# Editing a minibinder against a Tsi6 family immunity protein

The target is a Tsi6 family immunity protein from Vandammella animalimorsus: MIIEDLLTAIAKAKEMTEFRLNVNRNYGVYIHAKEQLENMQDAVAGKISIDGLVIDIGIMAVKELEASDPEYADALSLAAYLFKQWFSRMS

The starting design is a minibinder of 87 residues: MVSKKSEKKIKKALKAFGLTEEEEGVEKLDEESLEIFAEYADSDEPKRNLEIAKGKSKEEVRELLLDAVAYHKSNYRAERLLRGEPN

Computed backbone of the complex, before any changes:
């Protein structure tokens, strides 16, 4: 897995999250996703420590979004999956 | 809803974690999720799964199992996308 693919997946998921926040500004699922995607991006950039960092947007995508918004659930799942692969190499 | 083989695996998994079918959240899962749950429950590391559950309430163990199903489903979605498959 190349780091460029991870950064692309994070950026796409963030774009989809921002679009949805523009429609539903107070939906906790979108707020949570934005926060974790920002943390993932900052971790990859070396701006924050990966120690104790827990990312669960893939779980959330299945539990909250799979039926109603499968394309968004896919984007979140892919970003979480690639981040997990990157994270495991850094630990 | 699910095959008899998968029902046996699910019942076996619930019993191994000290749960009953009535504490079920599992029965609310779709067929794909139930097959993932059955496969996870019949994994090569049942001892590790029980150690993770040690000292937890039945409700906590149930939530851990449902989160594990969600985790594997999420990975499966990502893997399908990387193979160029929809869904």
């Amino acid at each position: 897995m190349i780091i460029e693919d991870l950064l692309t997946a994070i950026a796409k998921a963030k774009e989809m999250t921002e679009f949805r926040l523009n429609v539903n500004r107070n939906y906790g699922v979108y707020i949570h996703a934005k926060e974790q995607l920002e943390n993932m991006q900052d971790a990859v950039a070396g701006k924050i420590s990966i120690d104790g960092l827990v990312i669960d947007i893939g779980i959330m995508a299945v539990k909250e979004l799979e039926a109603s918004d499968p394309e968004y659930a896919d984007a979140l799942s892919l970003a979480a999956y690639l981040f997990k692969q990157w994270f495991s190499r850094m630990s | 809803m699910v095959s008899k083989k998968s029902e046996k695996k699910i019942k076996k998994a619930l019993k191994a974690f000290g749960l009953t079918e009535e504490e079920e959240g599992v029965e609310k899962l779709d067929e794909e999720s139930l097959e993932i749950f059955a496969e996870y429950a019949d994994s090569d590391e049942p001892k590790r799964n029980l150690e993770i559950a040690k000292g937890k309430s039945k409700e906590e163990v149930r939530e851990l199992l449902l989160d594990a199903v969600a985790y594997h489903k999420s990975n499966y979605r990502a893997e399908r996308l990387l193979r160029g498959e929809p869904n």

The site is a helical surface of the target. It offers nonpolar side chains at Ile59, Val62, Leu78 and Tyr81, accessible backbone at Gly58, positive charges at Lys63 and Lys84, and negative charges at Glu66 and Asp74. The binder meets it mainly through helix 4.

All structures and binding effects here are computed, and only experiments could confirm them. Each step makes one edit to the baseline, meaning the best binder so far.

## Step 1: Asn75Val

Asn75Val ranks about level with the starting design and is not kept. In helix 4, valine rests against target Tyr81 just as asparagine does. The hydrogen bond from binder Glu79 to that tyrosine disappears without apparent cost, suggesting that it contributes little.

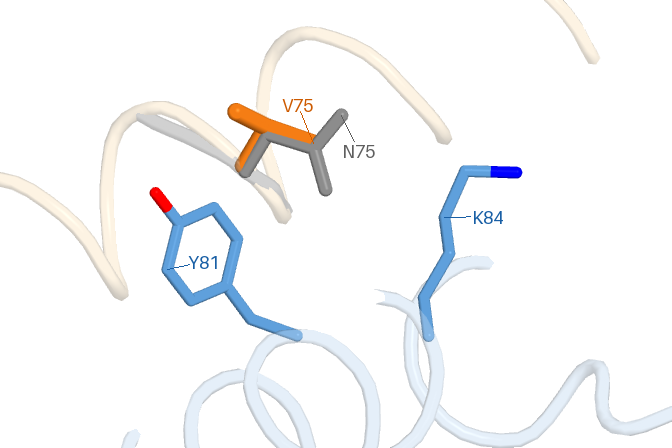
Close-up of Asn75Val, with the old side chain in gray, the new one in orange, and target Tyr81 and Lys84 in blue. Dashes in these pictures mark polar contacts in a single prediction; the text follows the consensus of the predictions, so the two can differ.

## Step 2: Glu63Ala

The predicted effect of Glu63Ala is neutral, so the baseline stands. This helix 4 glutamate only grazes target Lys63, and alanine makes no lasting contact. There seems to be little to lose by shortening it.

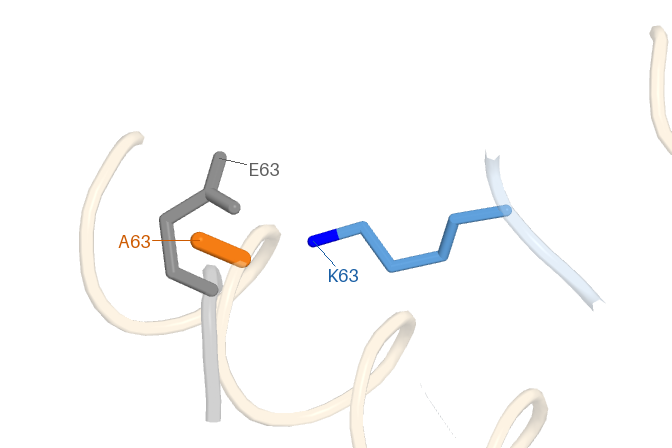
Close-up of Glu63Ala with target Lys63.

## Step 3: Ser74His

Ser74His is expected to reduce affinity sharply and is discarded. The helix 4 serine lies against target Gly58 and hydrogen bonds to both that residue's backbone and target Ser77. With histidine, the binder cannot be placed reliably. Glycine lets a neighbouring helix approach closely, so a likely explanation is that a ring cannot fit where the small hydroxyl does.

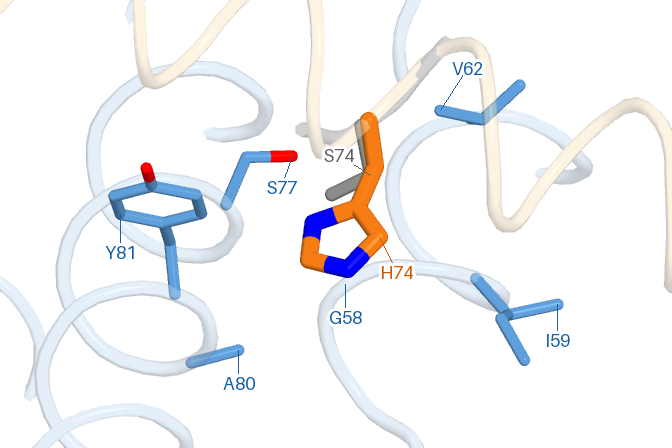
Close-up of Ser74His with target Gly58, Ile59, Val62, Ser77, Ala80 and Tyr81.

## Step 4: Leu82Val

Leu82Val ranks worse, and leucine stays. From helix 4, leucine spans target Leu78 and Tyr81, whereas the shorter valine reaches only Tyr81. Binder Glu79 also loses its hydrogen bond, but step 1 tolerates that loss, making the missing nonpolar contact the likelier cause.

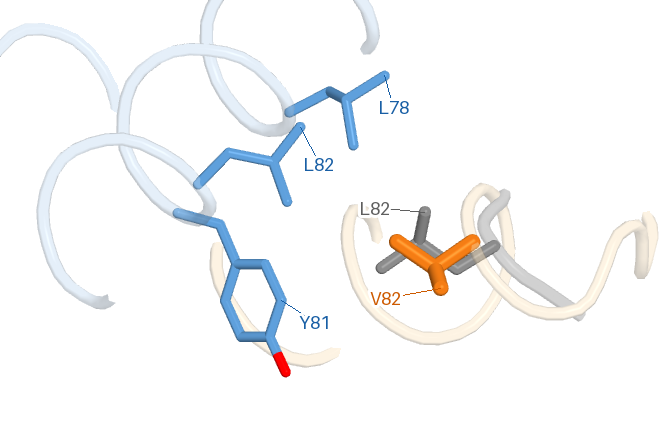
Close-up of binder edit Leu82Val with the target's Leu78, Tyr81 and Leu82.

## Step 5: Lys73His

Lys73His leaves predicted affinity about the same and is not adopted. The helix 4 lysine lies on target Val62 and forms a salt bridge with target Glu66. Histidine keeps the first contact and replaces the bridge with a hydrogen bond, while binder Glu63 gains a salt bridge to target Lys63. These polar interactions may make up for the one lost.

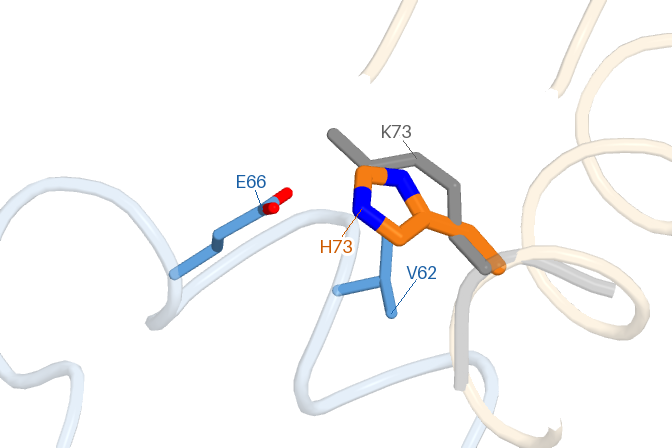
Close-up of Lys73His with target Val62 and Glu66.

## Step 6: Asn75Ala

With Asn75Ala, the ranking hardly moves and the baseline is unchanged. Alanine still touches target Tyr81, and binder Arg77 gains packing against target Glu66. Since asparagine, valine and alanine fare alike here, the amide appears dispensable.

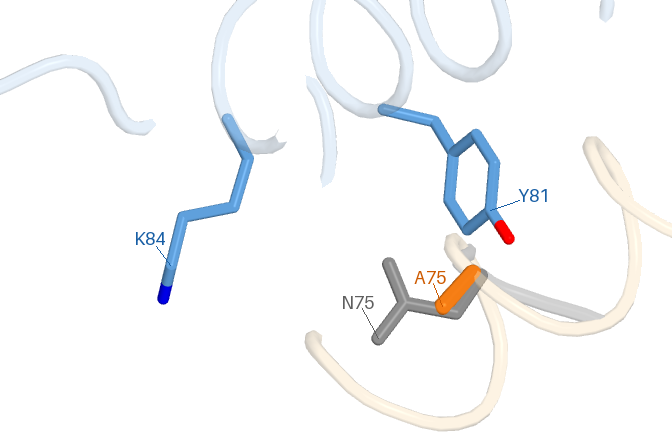
Close-up of Asn75Ala with target Tyr81 and Lys84.

## Step 7: Tyr71Leu

Tyr71Leu has a neutral predicted effect and is not carried forward. The helix 4 tyrosine contacts target Ile59 and Lys84, hydrogen bonding to the latter. Leucine retains only the Ile59 contact, which suggests that nonpolar packing is this position's main job.

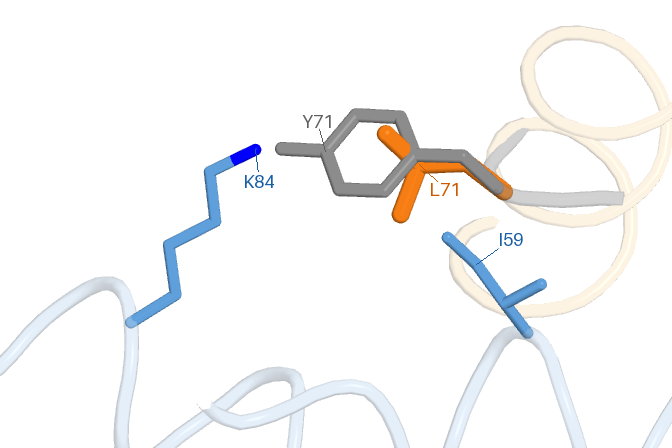
Close-up of Tyr71Leu with target Ile59 and Lys84.

## Step 8: Ala78Met

Ala78Met ranks far worse and is dropped. Alanine tucks its methyl group from helix 4 against target Leu78 and Tyr81. The methionine variant has no dependable binding arrangement, so its contacts are uncertain. Although methionine is also nonpolar, it is probably too long for the space.

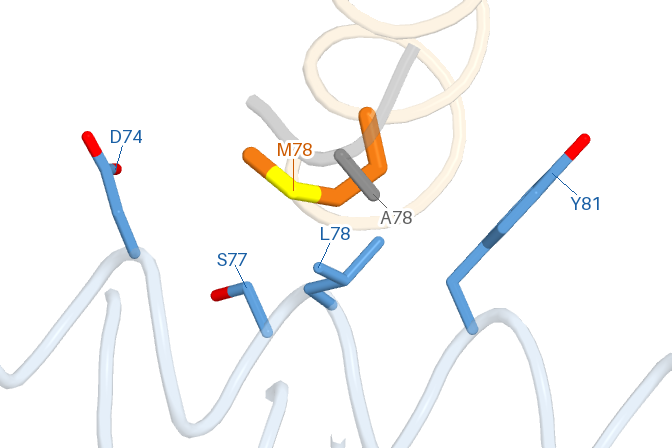
Close-up of Ala78Met with target Asp74, Ser77, Leu78 and Tyr81.

## Step 9: Ala78Gly

The predicted effect of Ala78Gly is strongly negative, so alanine remains. Glycine merely brushes target Ser77, Leu78 and Tyr81. Nearby contacts rearrange: binder Leu82 trades target Leu78 for target Leu82, binder Leu81 picks up target Leu78, and binder Arg77 and Glu79 lose their hydrogen bonds to target Pro70 and Tyr81, respectively.

Glycine may both leave a gap and loosen the helix. Taken with step 8, this points to a space suited to a methyl group.

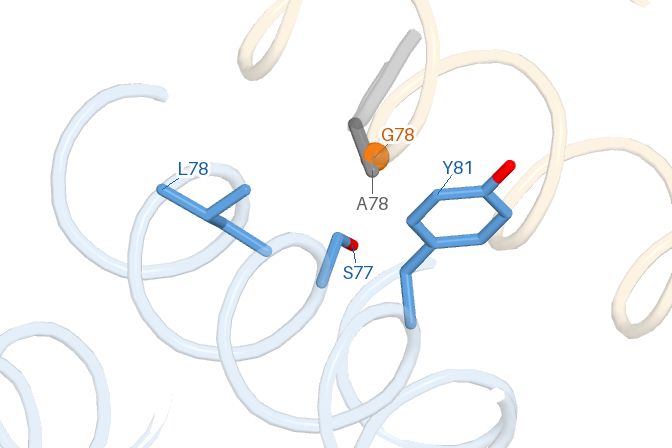
Close-up of Ala78Gly with target Ser77, Leu78 and Tyr81.

## Step 10: Arg77Ser

Arg77Ser is expected to reduce affinity greatly and is rejected. From helix 4, arginine forms salt bridges with target Glu66 and Asp74 and a hydrogen bond to the backbone of target Pro70. The serine variant yields no trustworthy model of the complex. A short, neutral side chain presumably cannot replace a long, charged one that engages several acceptors at once.

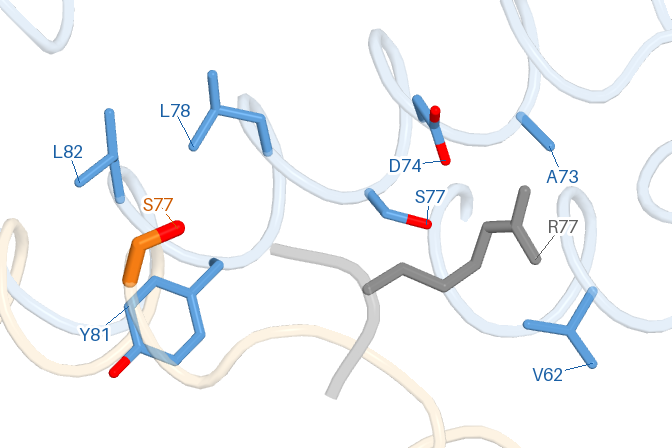
Close-up of Arg77Ser, with the variant laid onto the earlier design's pose, showing target Val62, Ala73, Asp74, Ser77, Leu78, Tyr81 and Leu82.

## Step 11: Ala53Ser

Ala53Ser ranks better and becomes the baseline. The position is in helix 3, and neither residue makes sustained contact with the target. Elsewhere, binder Glu63 gains a salt bridge to target Lys63, and binder Arg77 settles against target Glu66. Each of these contacts has appeared separately without benefit, in steps 5 and 6, so they do not clearly explain the gain.

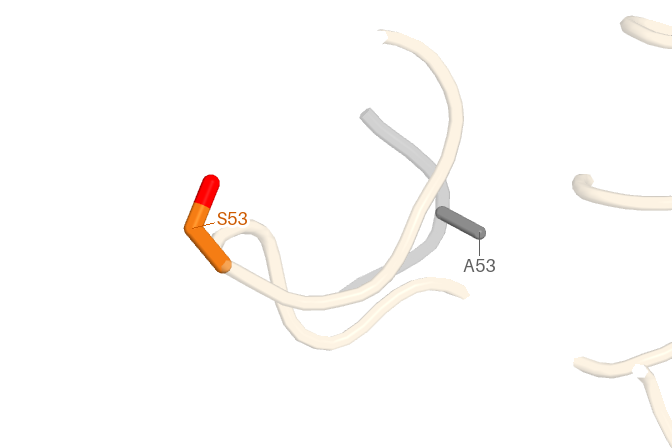
Close-up of Ala53Ser, with the old binder laid onto the new pose and no target residue near enough to draw.

## Step 12: Tyr71Glu

Against the new baseline, Tyr71Glu has a negative predicted effect and is set aside. Glutamate still touches target Ile59 and replaces tyrosine's packing and hydrogen bond at target Lys84 with a salt bridge. Binder Glu63 loses its bridge to target Lys63, and binder Lys73 its packing on target Glu66, though binder Asp30 also no longer sits near that like charge.

Because leucine is tolerated here, a plausible reading is that a carboxylate suits the surface of target Ile59 poorly. A new salt bridge need not repay the cost of taking a charge out of water.

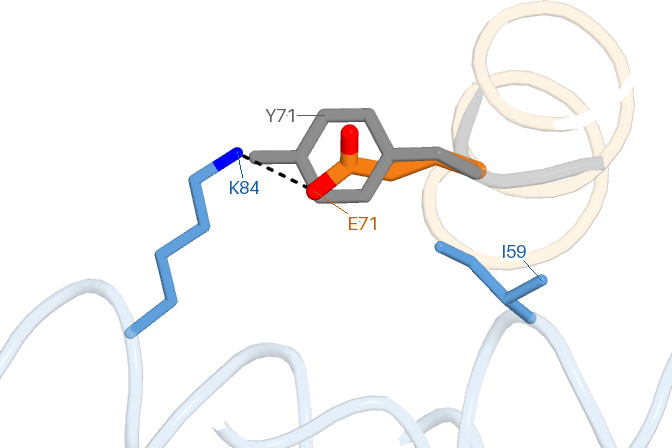
Close-up of Tyr71Glu with target Ile59 and Lys84.

## Step 13: Glu24Leu

Glu24Leu is expected to enhance affinity and joins Ala53Ser in the baseline. This loop position has no stable target contact before or after. The only new feature is that binder Glu32 comes near the like charge of target Glu66, which cannot readily explain an improvement. The effect may arise within the binder itself.

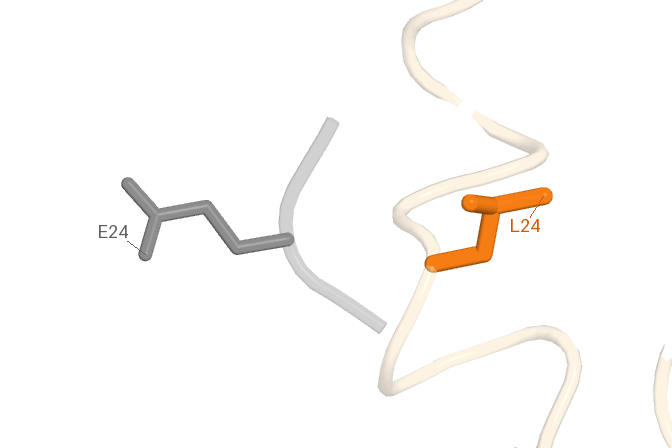
Close-up of Glu24Leu, with the old binder laid onto the new pose and no target residue within drawing range.

## Step 14: Glu79Lys

Glu79Lys ranks about the same as the baseline and is left out. Lysine preserves this helix 4 position's packing against target Tyr81 but gives up the hydrogen bond. Tolerance of a full charge reversal supports the inference from step 1 that the bond matters little.

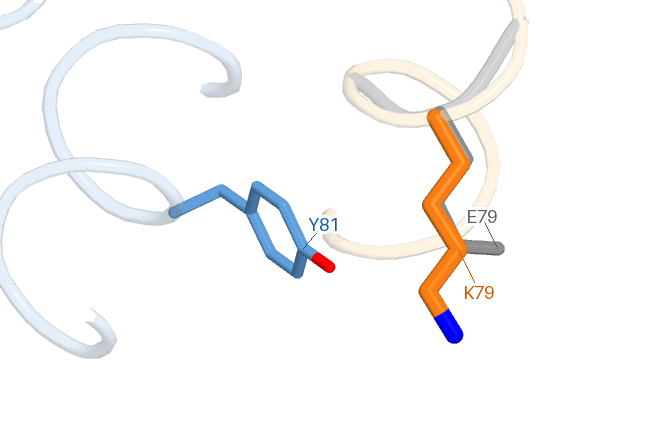
Close-up of Glu79Lys with target Tyr81.

## Step 15: Lys73Tyr

Lys73Tyr is expected to reduce affinity, so lysine is retained. Both residues lie against target Val62 and Glu66, but tyrosine forms no salt bridge. Binder Asp30 and Glu32 are no longer close to the like charge of target Glu66, yet this does not rescue the variant. Histidine, which hydrogen bonds to that glutamate, is tolerated in step 5, so a polar interaction seems to be what tyrosine lacks.

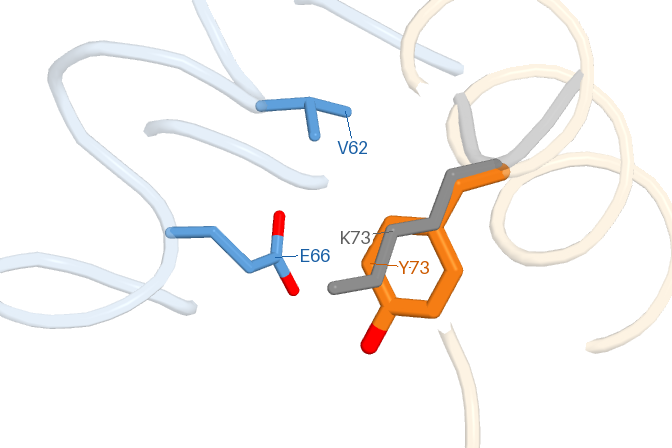
Close-up of Lys73Tyr with target Val62 and Glu66.

## Step 16: Ala70Pro

Ala70Pro ranks far worse and is not kept. Proline touches the same target residues as alanine: Ile59, Val62 and Lys63. Binder Glu63 loses its salt bridge, and binder Asp30 and Glu32 no longer approach target Glu66, but these changes seem too small for so large a drop. Proline lacks a backbone amide hydrogen and probably distorts helix 4.

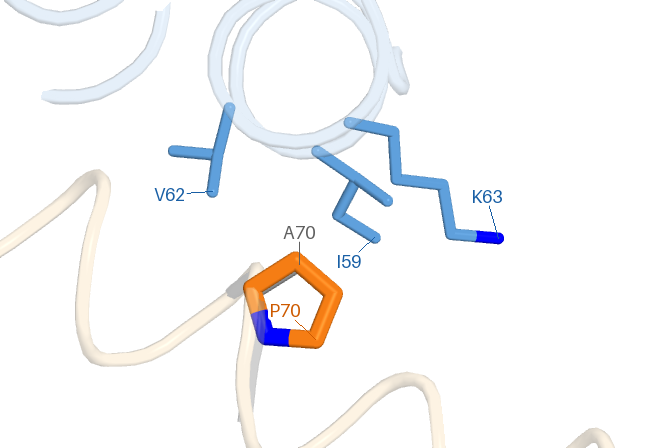
Close-up of Ala70Pro with target Ile59, Val62 and Lys63.

## Step 17: Ala68Val

The predicted effect of Ala68Val is positive, and it enters the baseline. Although the position is in helix 4, neither residue steadily touches the target, and the contacts offer no explanation. The larger side chain might improve packing inside the binder and so support the binding helix.

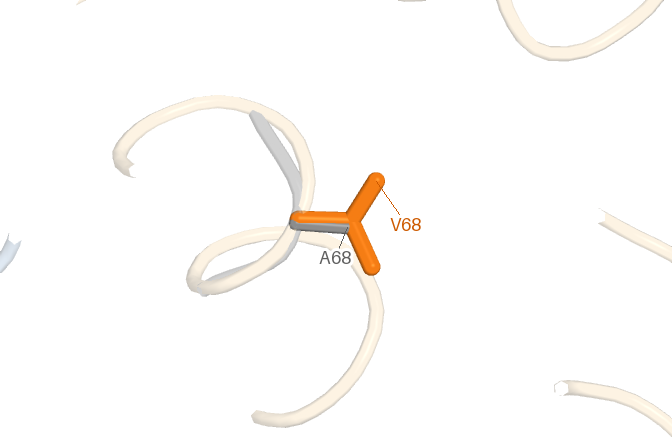
Close-up of Ala68Val, with no target residue close enough to show.

## The final design: Glu24Leu, Ala53Ser and Ala68Val

The best design carries these three edits and ranks far better than the start, with a confidently modelled interface. Helix 4 keeps all its original contact residues, and binder Asn87, in a loop, also hydrogen bonds to target Asp74.

Its sequence is: MVSKKSEKKIKKALKAFGLTEEELGVEKLDEESLEIFAEYADSDEPKRNLEISKGKSKEEVRELLLDVVAYHKSNYRAERLLRGEPN

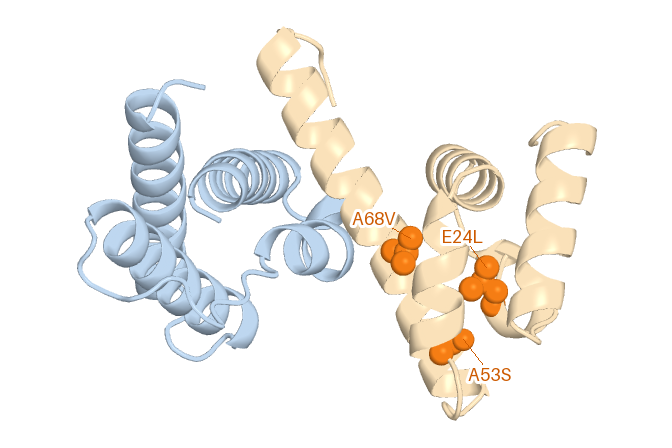
The whole final complex, with the target in pale blue, the binder in pale orange, and the side chains changed by Glu24Leu, Ala53Ser and Ala68Val as orange spheres.

## What this target wants from a binder

The predictions favor an intact helix with small residues where it approaches the target closely: alanine at binder position 70 against target Ile59, Val62 and Lys63, serine at 74 by target Gly58 and Ser77, and alanine at 78 against target Leu78 and Tyr81.

Around these, they favor arginine at binder position 77 to bridge target Glu66 and Asp74, and lysine or histidine at 73 as a polar partner for target Glu66. Tyrosine or leucine at binder position 71 covers target Ile59, while leucine at 82 reaches target Leu78 and Tyr81. Binder Asp67 pairs with target Lys63 and binder Leu81 rests on target Asp74, though neither is tested by an edit. Binder positions 63, 75 and 79 tolerate the substitutions tried.

In the binder, the predictions disfavor bulk at 74 or 78, glycine at 78, proline at 70, shortening at 77 or 82, glutamate at 71 and tyrosine at 73. All the gains come from positions without steady target contact, so the favored approach is to preserve the binding face and explore the scaffold around it.